# Mutating a helical minibinder against a BLUF domain protein from Brevundimonas

An arginine projects from a helix of the target, a BLUF domain-containing protein from Brevundimonas, offering both a positive charge and a long stem to pack against. Along the same helix lie several small or hydrophobic residues, and a nearby strand ends in two more arginines. A 92-residue minibinder was placed against this site. All structures and changes in binding described here were computed, not measured.

Target sequence: MLYRVIYAAEALGATGTSVLSLAQILGVSERNNARDEITSRMLIHAGQVLQAAEGQRGDLDRLQKRLMADPRLGDLRILSDRPIISRSFTETMGLRRLSRGVADAVLAGRPLWELSPSQAEALLDDSSQPLSAVA

Starting binder sequence: NKKIEKAIEKFKEKIEEIEESLEEIQAIEEVEEEDADEYKFMLLKVFPKIVATQEMIKEVGDPKLDGLYKKLKNLFDELKELLEEFEEKMNN

Co-folded model of the target and the binder:
């Protein structure tokens, strides 16, 4: 059975938020996801990370262990964990960023981990489109 | 054997994609302050691919891959120079 889990975390400290530090975190994660048949999409905004990962229960549990053990990530939280019928992402690590207009409209200065599960899924499913463009 | 030859071909394809992405970034002549976040994001999309491919090569552990690993190190160093140039410009 496939699941989708949504994680939020902080990239830690002035020493931990460099592009090179994030690249190491993301590169090791991409390698592990490829091995574990995990597809994922990630948003990075203001030193915060929001990631949805799709895969089998055991593989996602291993991913969570890796994320919790990484000293470069802090305040890891699970915003959503639910069964899915099919994958939404094709990439092992699809990196996106939140545009300023969407960030202002959705977050209003709040951190990513304060998003509701439905808001988090919406951002990750369609991060290239404005979320406030509701009919 | 066939497994290692398939792995070499797959890694060469990944390296080609990384090289194409690096060429796209190198073609950018000037970065305006309002585009700085996008430029940084372009760099951040490529660095992890290099790291991930190096990790995959290490896990296979076959000496036939050493040349590809070294090529990835050179690409990493090129990308790091672009990052350092970018950070210098943004600090001035």
């Amino acid at each position: 059975m496939l699941y989708r889990v949504i994680y939020a975390a902080e990239a830690l400290g002035a020493t931990g938020t460099s592009v090179l530090s994030l690249a190491q975190i993301l590169g090791v994660s991409e390698r592990n996801n490829a091995r574990d048949e995990i597809t994922s999409r990630m948003l990075i905004h203001a030193g915060q990370v929001l990631q949805a990962a799709e895969g089998q229960r055991g593989d996602l549990d291993r991913l969570q262990k890796r994320l919790m053990a990484d000293p470069r990530l802090g305040d890891l939280r699970i915003l959503s964990d639910r069964p899915i019928i099919s994958r939404s992402f094709t990439e092992t690590m699809g990196l996106r960023r939140l545009s300023r207009g969407v960030a202002d409209a959705v977050l209003a200065g709040r951190p990513l981990w304060e998003l509701s599960p439905s808001q988090a899924e919406a951002l990750l499913d369609d991060s290239s489109q404005p979320l406030s463009a509701v009919a | 054997n066939k497994k290692i030859e398939k792995a070499i071909e797959k890694f060469k394809e990944k390296i080609e994609e990384i090289e194409e992405s690096l060429e796209e970034i190198q073609a950018i002549e000037e970065v305006e302050e309002e585009d700085a976040d996008e430029y940084k994001f372009m760099l951040l999309k490529v660095f992890p691919k290099i790291v991930a491919t190096q990790e995959m090569i290490k896990e296979v552990g076959d000496p036939k891959l050493d040349g590809l690993y070294k090529k990835l190190k050179n690409l990493f160093d090129e990308l790091k120079e672009l990052l350092e140039e970018f950070e210098e410009k943004m600090n001035n």

The binder's second helix made most of the starting contacts, running from target Arg97 past Val19 and Ala23 to Arg31, while its third helix covered target Val19 and Leu20. In each round, a script introduced two mutations into the template, the best binder up to that point.

## Round 1: Phe41Asp and Glu55Gln

Binder Phe41 lay across target Leu95, Arg96 and Arg97, and binder Glu55 rested on target Arg31. The mutant came out behind in the prediction and was dropped. Gln55 still met Arg31, but Asp41 kept only a salt bridge to Arg97. One ion pair was probably poor compensation for the ring's broad contact.

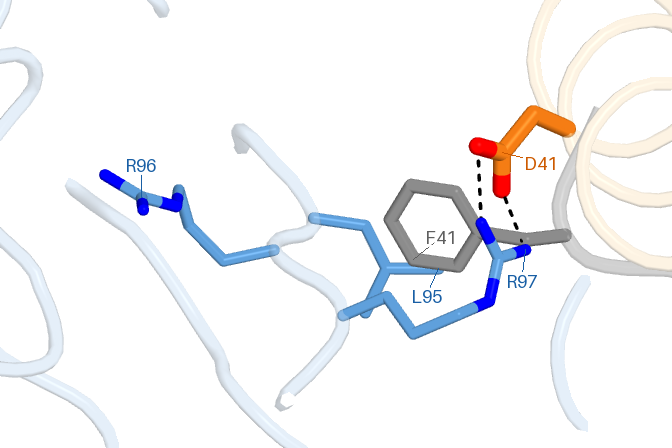
Binder Phe41Asp beside Leu95, Arg96 and Arg97, with the old side chain gray, the new one orange and target residues blue. Dashes in these pictures mark polar contacts in a single prediction; a bond that most other predictions lack is treated as absent in the text.

## Round 2: Phe41Leu and Glu59Asp

Phe41 was changed again, together with binder Glu59, which packed against target Arg31 and formed a salt bridge with it. Predicted affinity hardly moved, so the template stayed. Leu41 held target Leu95 and Arg97 but not Arg96, and Asp59 preserved the bridge. Both replacements retained much of the original chemistry, which may explain the tolerance.

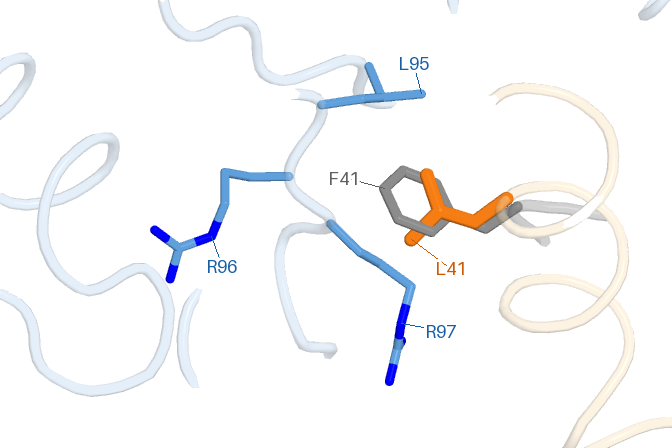
Binder Phe41Leu with target Leu95, Arg96 and Arg97.

## Round 3: Lys45Ile and Met56Gln

Binder Lys45 only grazed target Leu95, whereas binder Met56 leaned on target Arg31. Computed binding went down sharply, and the pair was discarded. The model could not place this binder with confidence, leaving no contacts to interpret and no way to divide the blame.

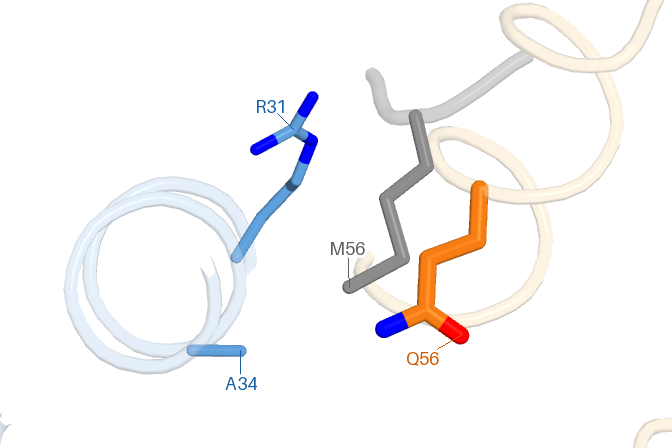
Binder Met56Gln near target Arg31 and Ala34.

## Round 4: Lys45Gln and Glu59Asp

These mutations replaced the lysine at the edge of target Leu95 and the glutamate paired with target Arg31. Predicted affinity increased, and this design became the template. Gln45 still only brushed Leu95 and Asp59 kept the salt bridge, so the contacts did not explain the gain. Removing a positive charge near an arginine-rich surface may have helped, but neither mutation was tested alone.

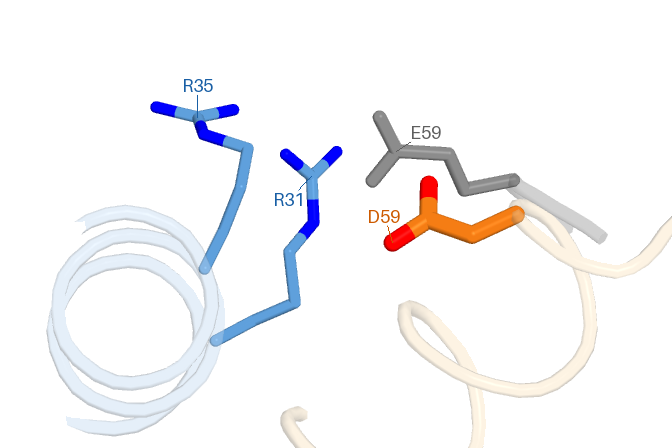
Binder Glu59Asp with target Arg31 and Arg35.

## Round 5: Asp35Lys and Pro48Val

Binder Asp35 had no lasting contact with the target, while binder Pro48 sat on target Ala23 and Leu26. The combination was predicted to be advantageous, and both mutations joined Gln45 and Asp59 in the template. Val48 kept the proline's partners and added target Leu95, and binder Glu55 gained target Val28. Lys35 remained clear of the target, making valine the likelier contributor. It offered more hydrophobic reach and restored a backbone hydrogen-bond donor, which proline lacks, to the middle of a helix.

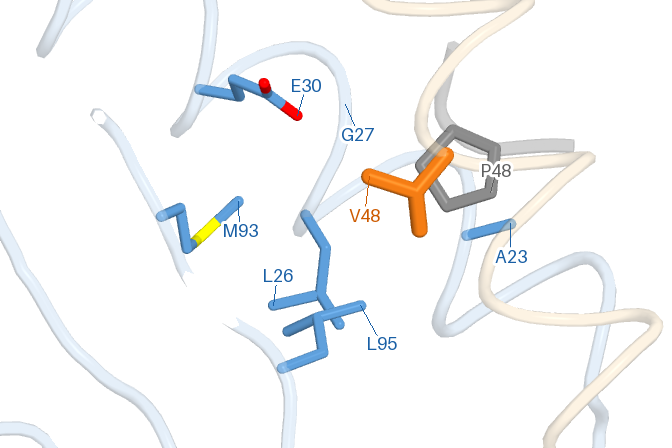
Binder Pro48Val among target Ala23, Leu26, Gly27, Glu30, Met93 and Leu95.

## Round 6: Leu44Glu and Val51Ile

In the template, Leu44 nestled against target Val19, Leu22 and Ala23, and Val51 covered target Gln24 and Gly27. The variant was expected to be a weaker binder and was set aside. Ile51 added target Ala23, but Glu44 retained only Val19, and binder Gln45 and Val48 lost target Leu95. A carboxylate on this hydrophobic patch was the more plausible problem.

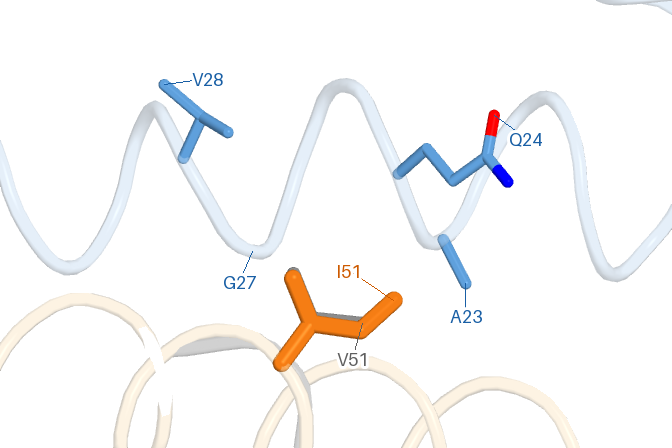
Binder Val51Ile with target Ala23, Gln24, Gly27 and Val28.

## Round 7: Glu55Leu and Lys80Ser

Binder Glu55 now touched target Val28 and Arg31, forming a salt bridge with the latter, and binder Lys80 lay against target Leu20. The mutations were predicted to be tolerated, though they were not adopted. Leu55 packed against both partners without the charge, and Ser80 scarcely reached Leu20. Packing at position 55 seemed sufficient, at least with Asp59 available to pair with the arginine.

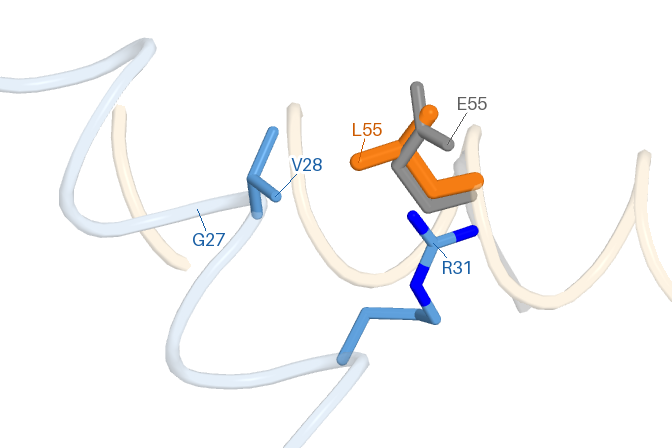
Binder Glu55Leu with target Gly27, Val28 and Arg31.

## Round 8: Glu38Ala and Leu44Ala

Binder Glu38 only skimmed target Arg97 in this template, while binder Leu44 occupied the patch around target Val19. With both shortened, computed binding went down, and the template was retained. Ala38 was as peripheral as before, but Ala44 lost target Leu22 and made only faint contact with Val19 and Ala23. A methyl group was probably too small to fill the space.

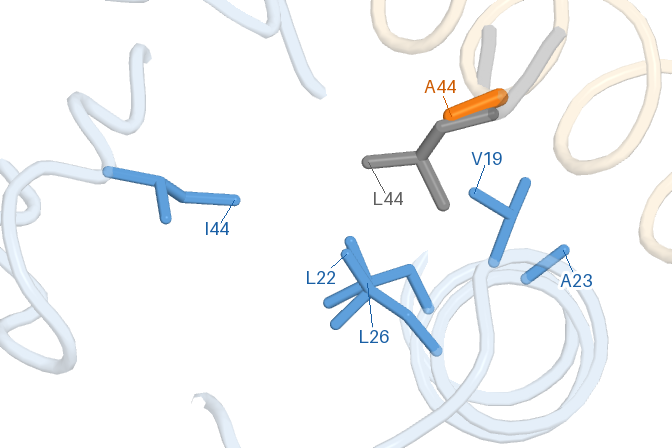
Binder Leu44Ala facing target Val19, Leu22, Ala23, Leu26 and Ile44.

## Round 9: Gln45Tyr and Glu55Gln

Binder Gln45 rested on target Leu95, and binder Glu55 on target Val28 and Arg31. The prediction put this variant level with the template, which stayed in place. Tyr45 extended to Pro130 and Leu131 near the target's C-terminus, but the added contact brought no net benefit. Gln55 kept its packing without the salt bridge, again suggesting that this charge was dispensable.

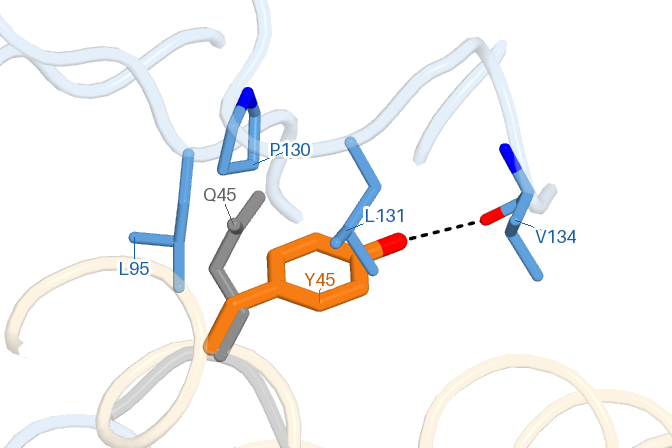
Binder Gln45Tyr with target Leu95, Pro130, Leu131 and Val134.

## Round 10: Leu44Ile and Gln45Arg

These binder neighbors touched different regions of the target, Leu44 the Val19 patch and Gln45 the strand residue Leu95. Predicted affinity was essentially unchanged, and neither mutation was kept. Ile44 packed only on Val19, and Arg45 stayed on Leu95. Isoleucine's leucine-like size and hydrophobicity may have sufficed. The tolerance of arginine also weakened the idea that removing charge explained round 4.

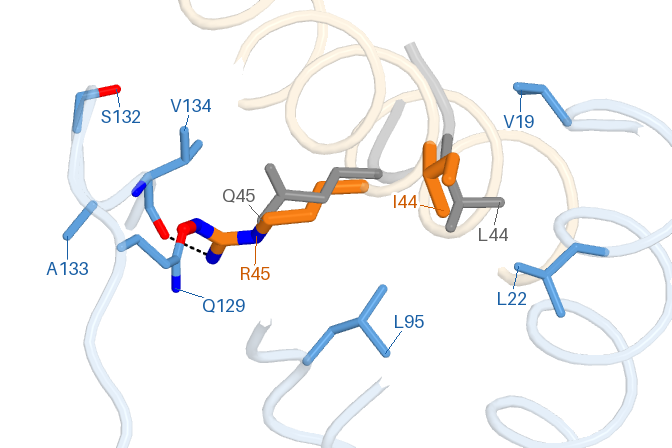
Binder Leu44Ile and Gln45Arg near target Val19, Leu22, Leu95 and the C-terminal Gln129, Ser132, Ala133 and Val134.

## Round 11: Asp37Gln and Leu44Ala

Binder Asp37 lay at the fringe of target Arg97, and Leu44 was again taken from its hydrophobic patch. The design came out far behind in the prediction and was abandoned. Gln37 remained marginal, Ala44 hardly reached target Val19 and Ala23, and binder Val48 lost target Leu95. The repeat decline pointed to the alanine, although the contacts did not clearly explain its greater size.

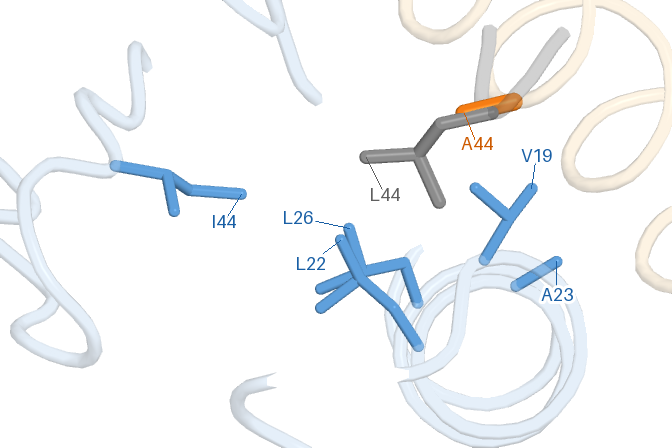
Binder Leu44Ala opposite target Val19, Leu22, Ala23, Leu26 and Ile44.

## Round 12: Val48Asn and Leu83Tyr

Binder Val48 touched target Ala23, Leu26 and Leu95, and binder Leu83 covered target Val19 and Leu20. The pair was predicted to be severely damaging and was rejected. Asn48 lost Ala23 but hydrogen-bonded to target Glu30 and the backbone of Gly27, while Tyr83 kept the leucine's partners. The new bonds may not have repaid the cost of burying an amide, or the tyrosine may have been too bulky.

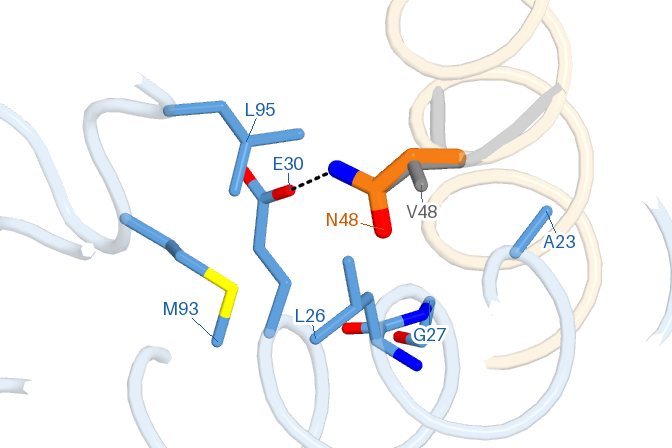
Binder Val48Asn among target Ala23, Leu26, Gly27, Glu30, Met93 and Leu95.

## Round 13: Leu44Tyr and Asp59Ala

This round altered the binder's leucine on the Val19 patch and its aspartate bridging to target Arg31. Predicted affinity decreased steeply, leaving the template unchanged. Tyr44 reached further, adding Leu26 and the target's own Ile44. However, Ala59 nearly lost touch with Arg31, and binder Glu55 lost its salt bridge too. Leaving that arginine unpaired, crowding the patch, or both could have been responsible.

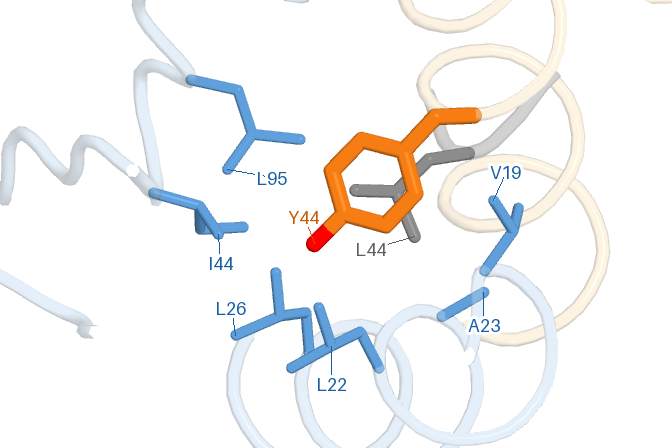
Binder Leu44Tyr with target Val19, Leu22, Ala23, Leu26, Ile44 and Leu95.

## Round 14: Asp37Tyr and Ala52Lys

Binder Asp37 made slight contact with target Arg97, and binder Ala52 sat close against target Gly27 and Glu30. The mutant was expected to be a much weaker binder and went no further. Tyr37 packed on Arg97, while Lys52 gained a salt bridge to Glu30, a hydrogen bond to target Thr92 and contact with Arg31. Meanwhile, binder Met56 lost Arg31 and Val48 lost Leu95. The long lysine may have disturbed a close fit between helices, though removing Asp37 also accompanied the large drop in round 11.

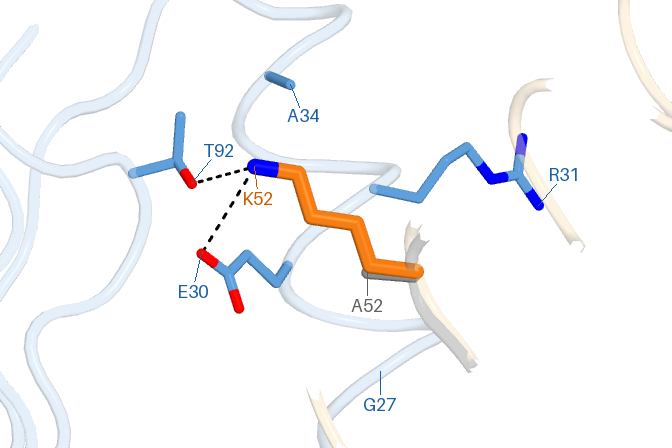
Binder Ala52Lys with target Gly27, Glu30, Arg31, Ala34 and Thr92.

## Round 15: Phe41Gln and Phe47Tyr

Binder Phe41 spanned target Leu95 through Arg97, and binder Phe47 covered target Val19, Leu20 and Ala23. Computed binding went down, so both phenylalanines stayed. Tyr47 preserved its contacts, but Gln41 held only Arg97. As with aspartate, a polar side chain seemed unable to replace the ring, although the added hydroxyl at position 47 could have contributed.

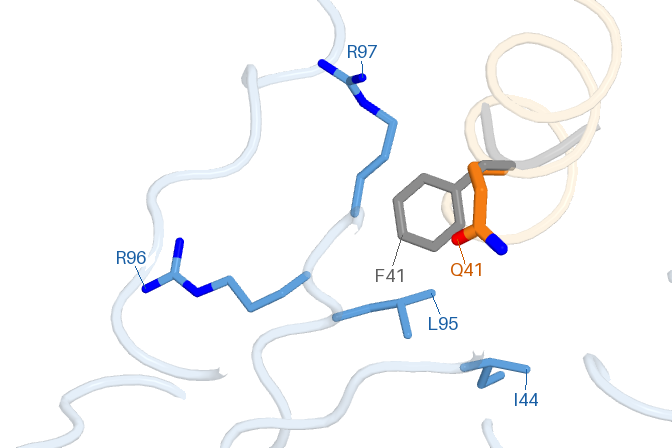
Binder Phe41Gln near target Ile44, Leu95, Arg96 and Arg97.

## Round 16: Glu38Lys and Asp59Phe

Both binder acids faced target arginines, Glu38 loosely at Arg97 and Asp59 in a salt bridge with Arg31. This variant came out behind in the prediction and was not carried forward. Lys38 packed against Arg97, bringing like charges together, and Phe59 made little contact with Arg31. Poorer charge complementarity at either end was a likely cause.

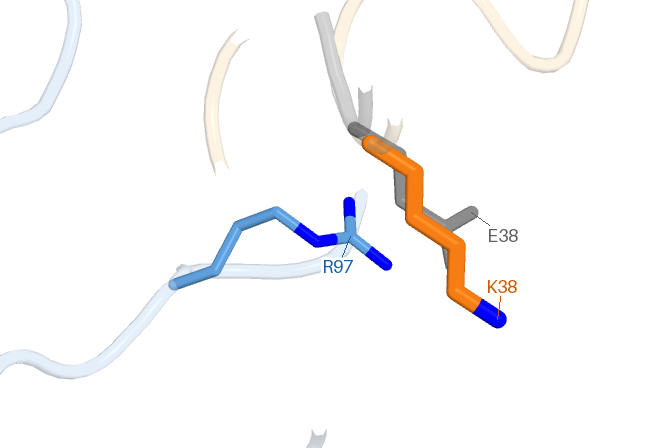
Binder Glu38Lys beside target Arg97.

## Round 17: Phe41Leu and Lys80Asn

Binder Phe41, on target Leu95 through Arg97, was mutated along with Lys80, on target Leu20. Predicted affinity decreased, and the template stood. Leu41 touched Arg96, Arg97 and Pro130, but both it and binder Val48 lost Leu95, and Asn80 only grazed Leu20. Leucine had kept Leu95 when tolerated in round 2, so uncovering that residue may have mattered.

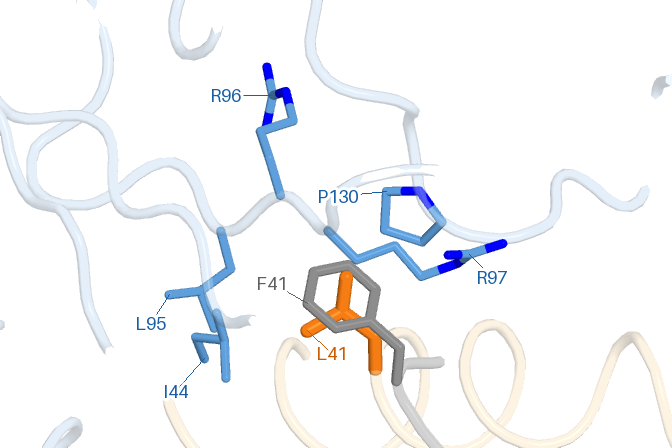
Binder Phe41Leu with target Ile44, Leu95, Arg96, Arg97 and Pro130.

## Round 18: Lys73Glu and Phe76Trp

On the binder's third helix, Lys73 made no steady contact and Phe76 lightly touched target Leu20. Computed binding held about steady, and the mutations were not retained. Glu73 stayed off the target, while Trp76 packed more fully on Leu20. Extra bulk at this edge apparently offered little.

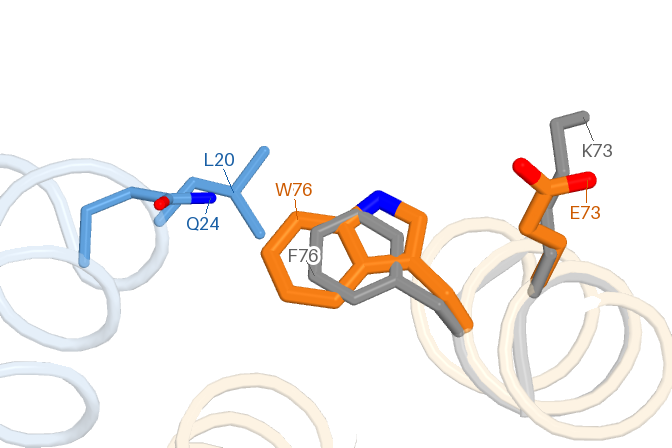
Binder Phe76Trp and Lys73Glu near target Leu20 and Gln24.

## Round 19: Phe41Ser and Gln45Leu

Binder Phe41 and Gln45 shared target Leu95, with the ring also covering Arg96 and Arg97. Replacing them was predicted to be damaging, and the template was kept. Leu45 maintained the Leu95 contact, but Ser41 merely brushed target Arg97 and Leu131. The loss of a large nonpolar surface at position 41 was again the likeliest explanation.

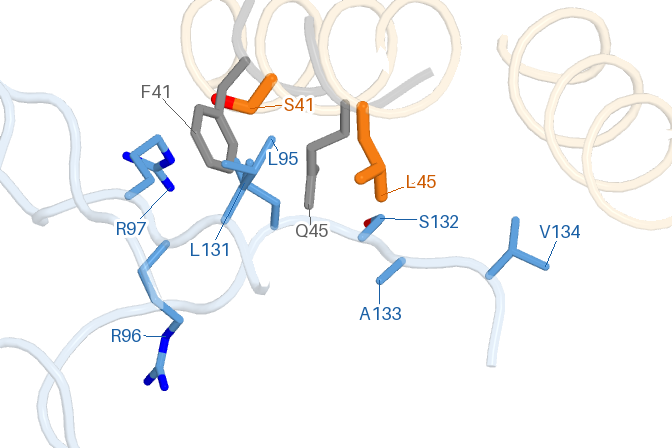
Binder Phe41Ser and Gln45Leu near target Leu95, Arg96, Arg97 and Leu131 through Val134.

## The resulting design and the target's preferences

The best design was the template from round 5, carrying Asp35Lys, Lys45Gln, Pro48Val and Glu59Asp. It came out far ahead of the starting binder in the prediction, with a confidently modelled interface.

Final binder sequence: NKKIEKAIEKFKEKIEEIEESLEEIQAIEEVEEEKADEYKFMLLQVFVKIVATQEMIKDVGDPKLDGLYKKLKNLFDELKELLEEFEEKMNN

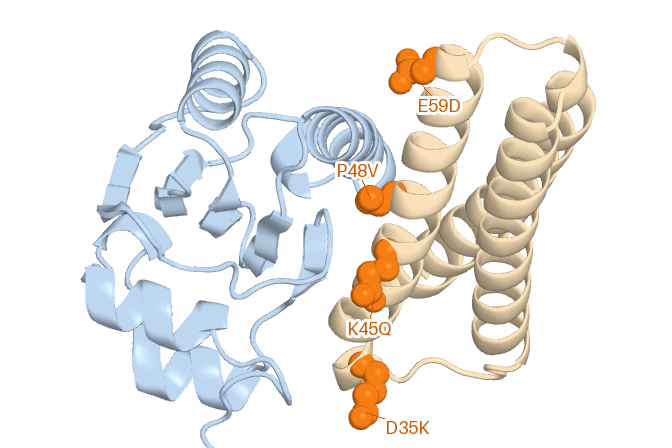
The final complex, with the target pale blue, the binder pale orange and side chains that differ from the start as orange spheres.

Because mutations came in pairs, preferences at single positions remained inferences. The predictions favored a hydrophobic center on the binder's second helix: phenylalanine at 41 over target Leu95 through Arg97, leucine or isoleucine at 44 on the Val19 patch, and valine at 48 between target Ala23, Leu26 and Leu95. Binder Phe47 and Leu83 covered target Val19 and Leu20, and the small Val51 and Ala52 lay against target Gly27.

At target Arg31, the predictions favored an acid at binder position 59, with Met56 packed alongside. Position 55 accepted neutral side chains, and positions 45, 76 and 80 allowed some variety.

The changes to avoid, by these predictions, were polar residues at 41 or 48, a tiny, charged or oversized residue at 44, a long one at 52, and removal of the acids at 37, 38 or 59. New hydrogen bonds and salt bridges did not rescue designs whose hydrophobic packing had been disturbed.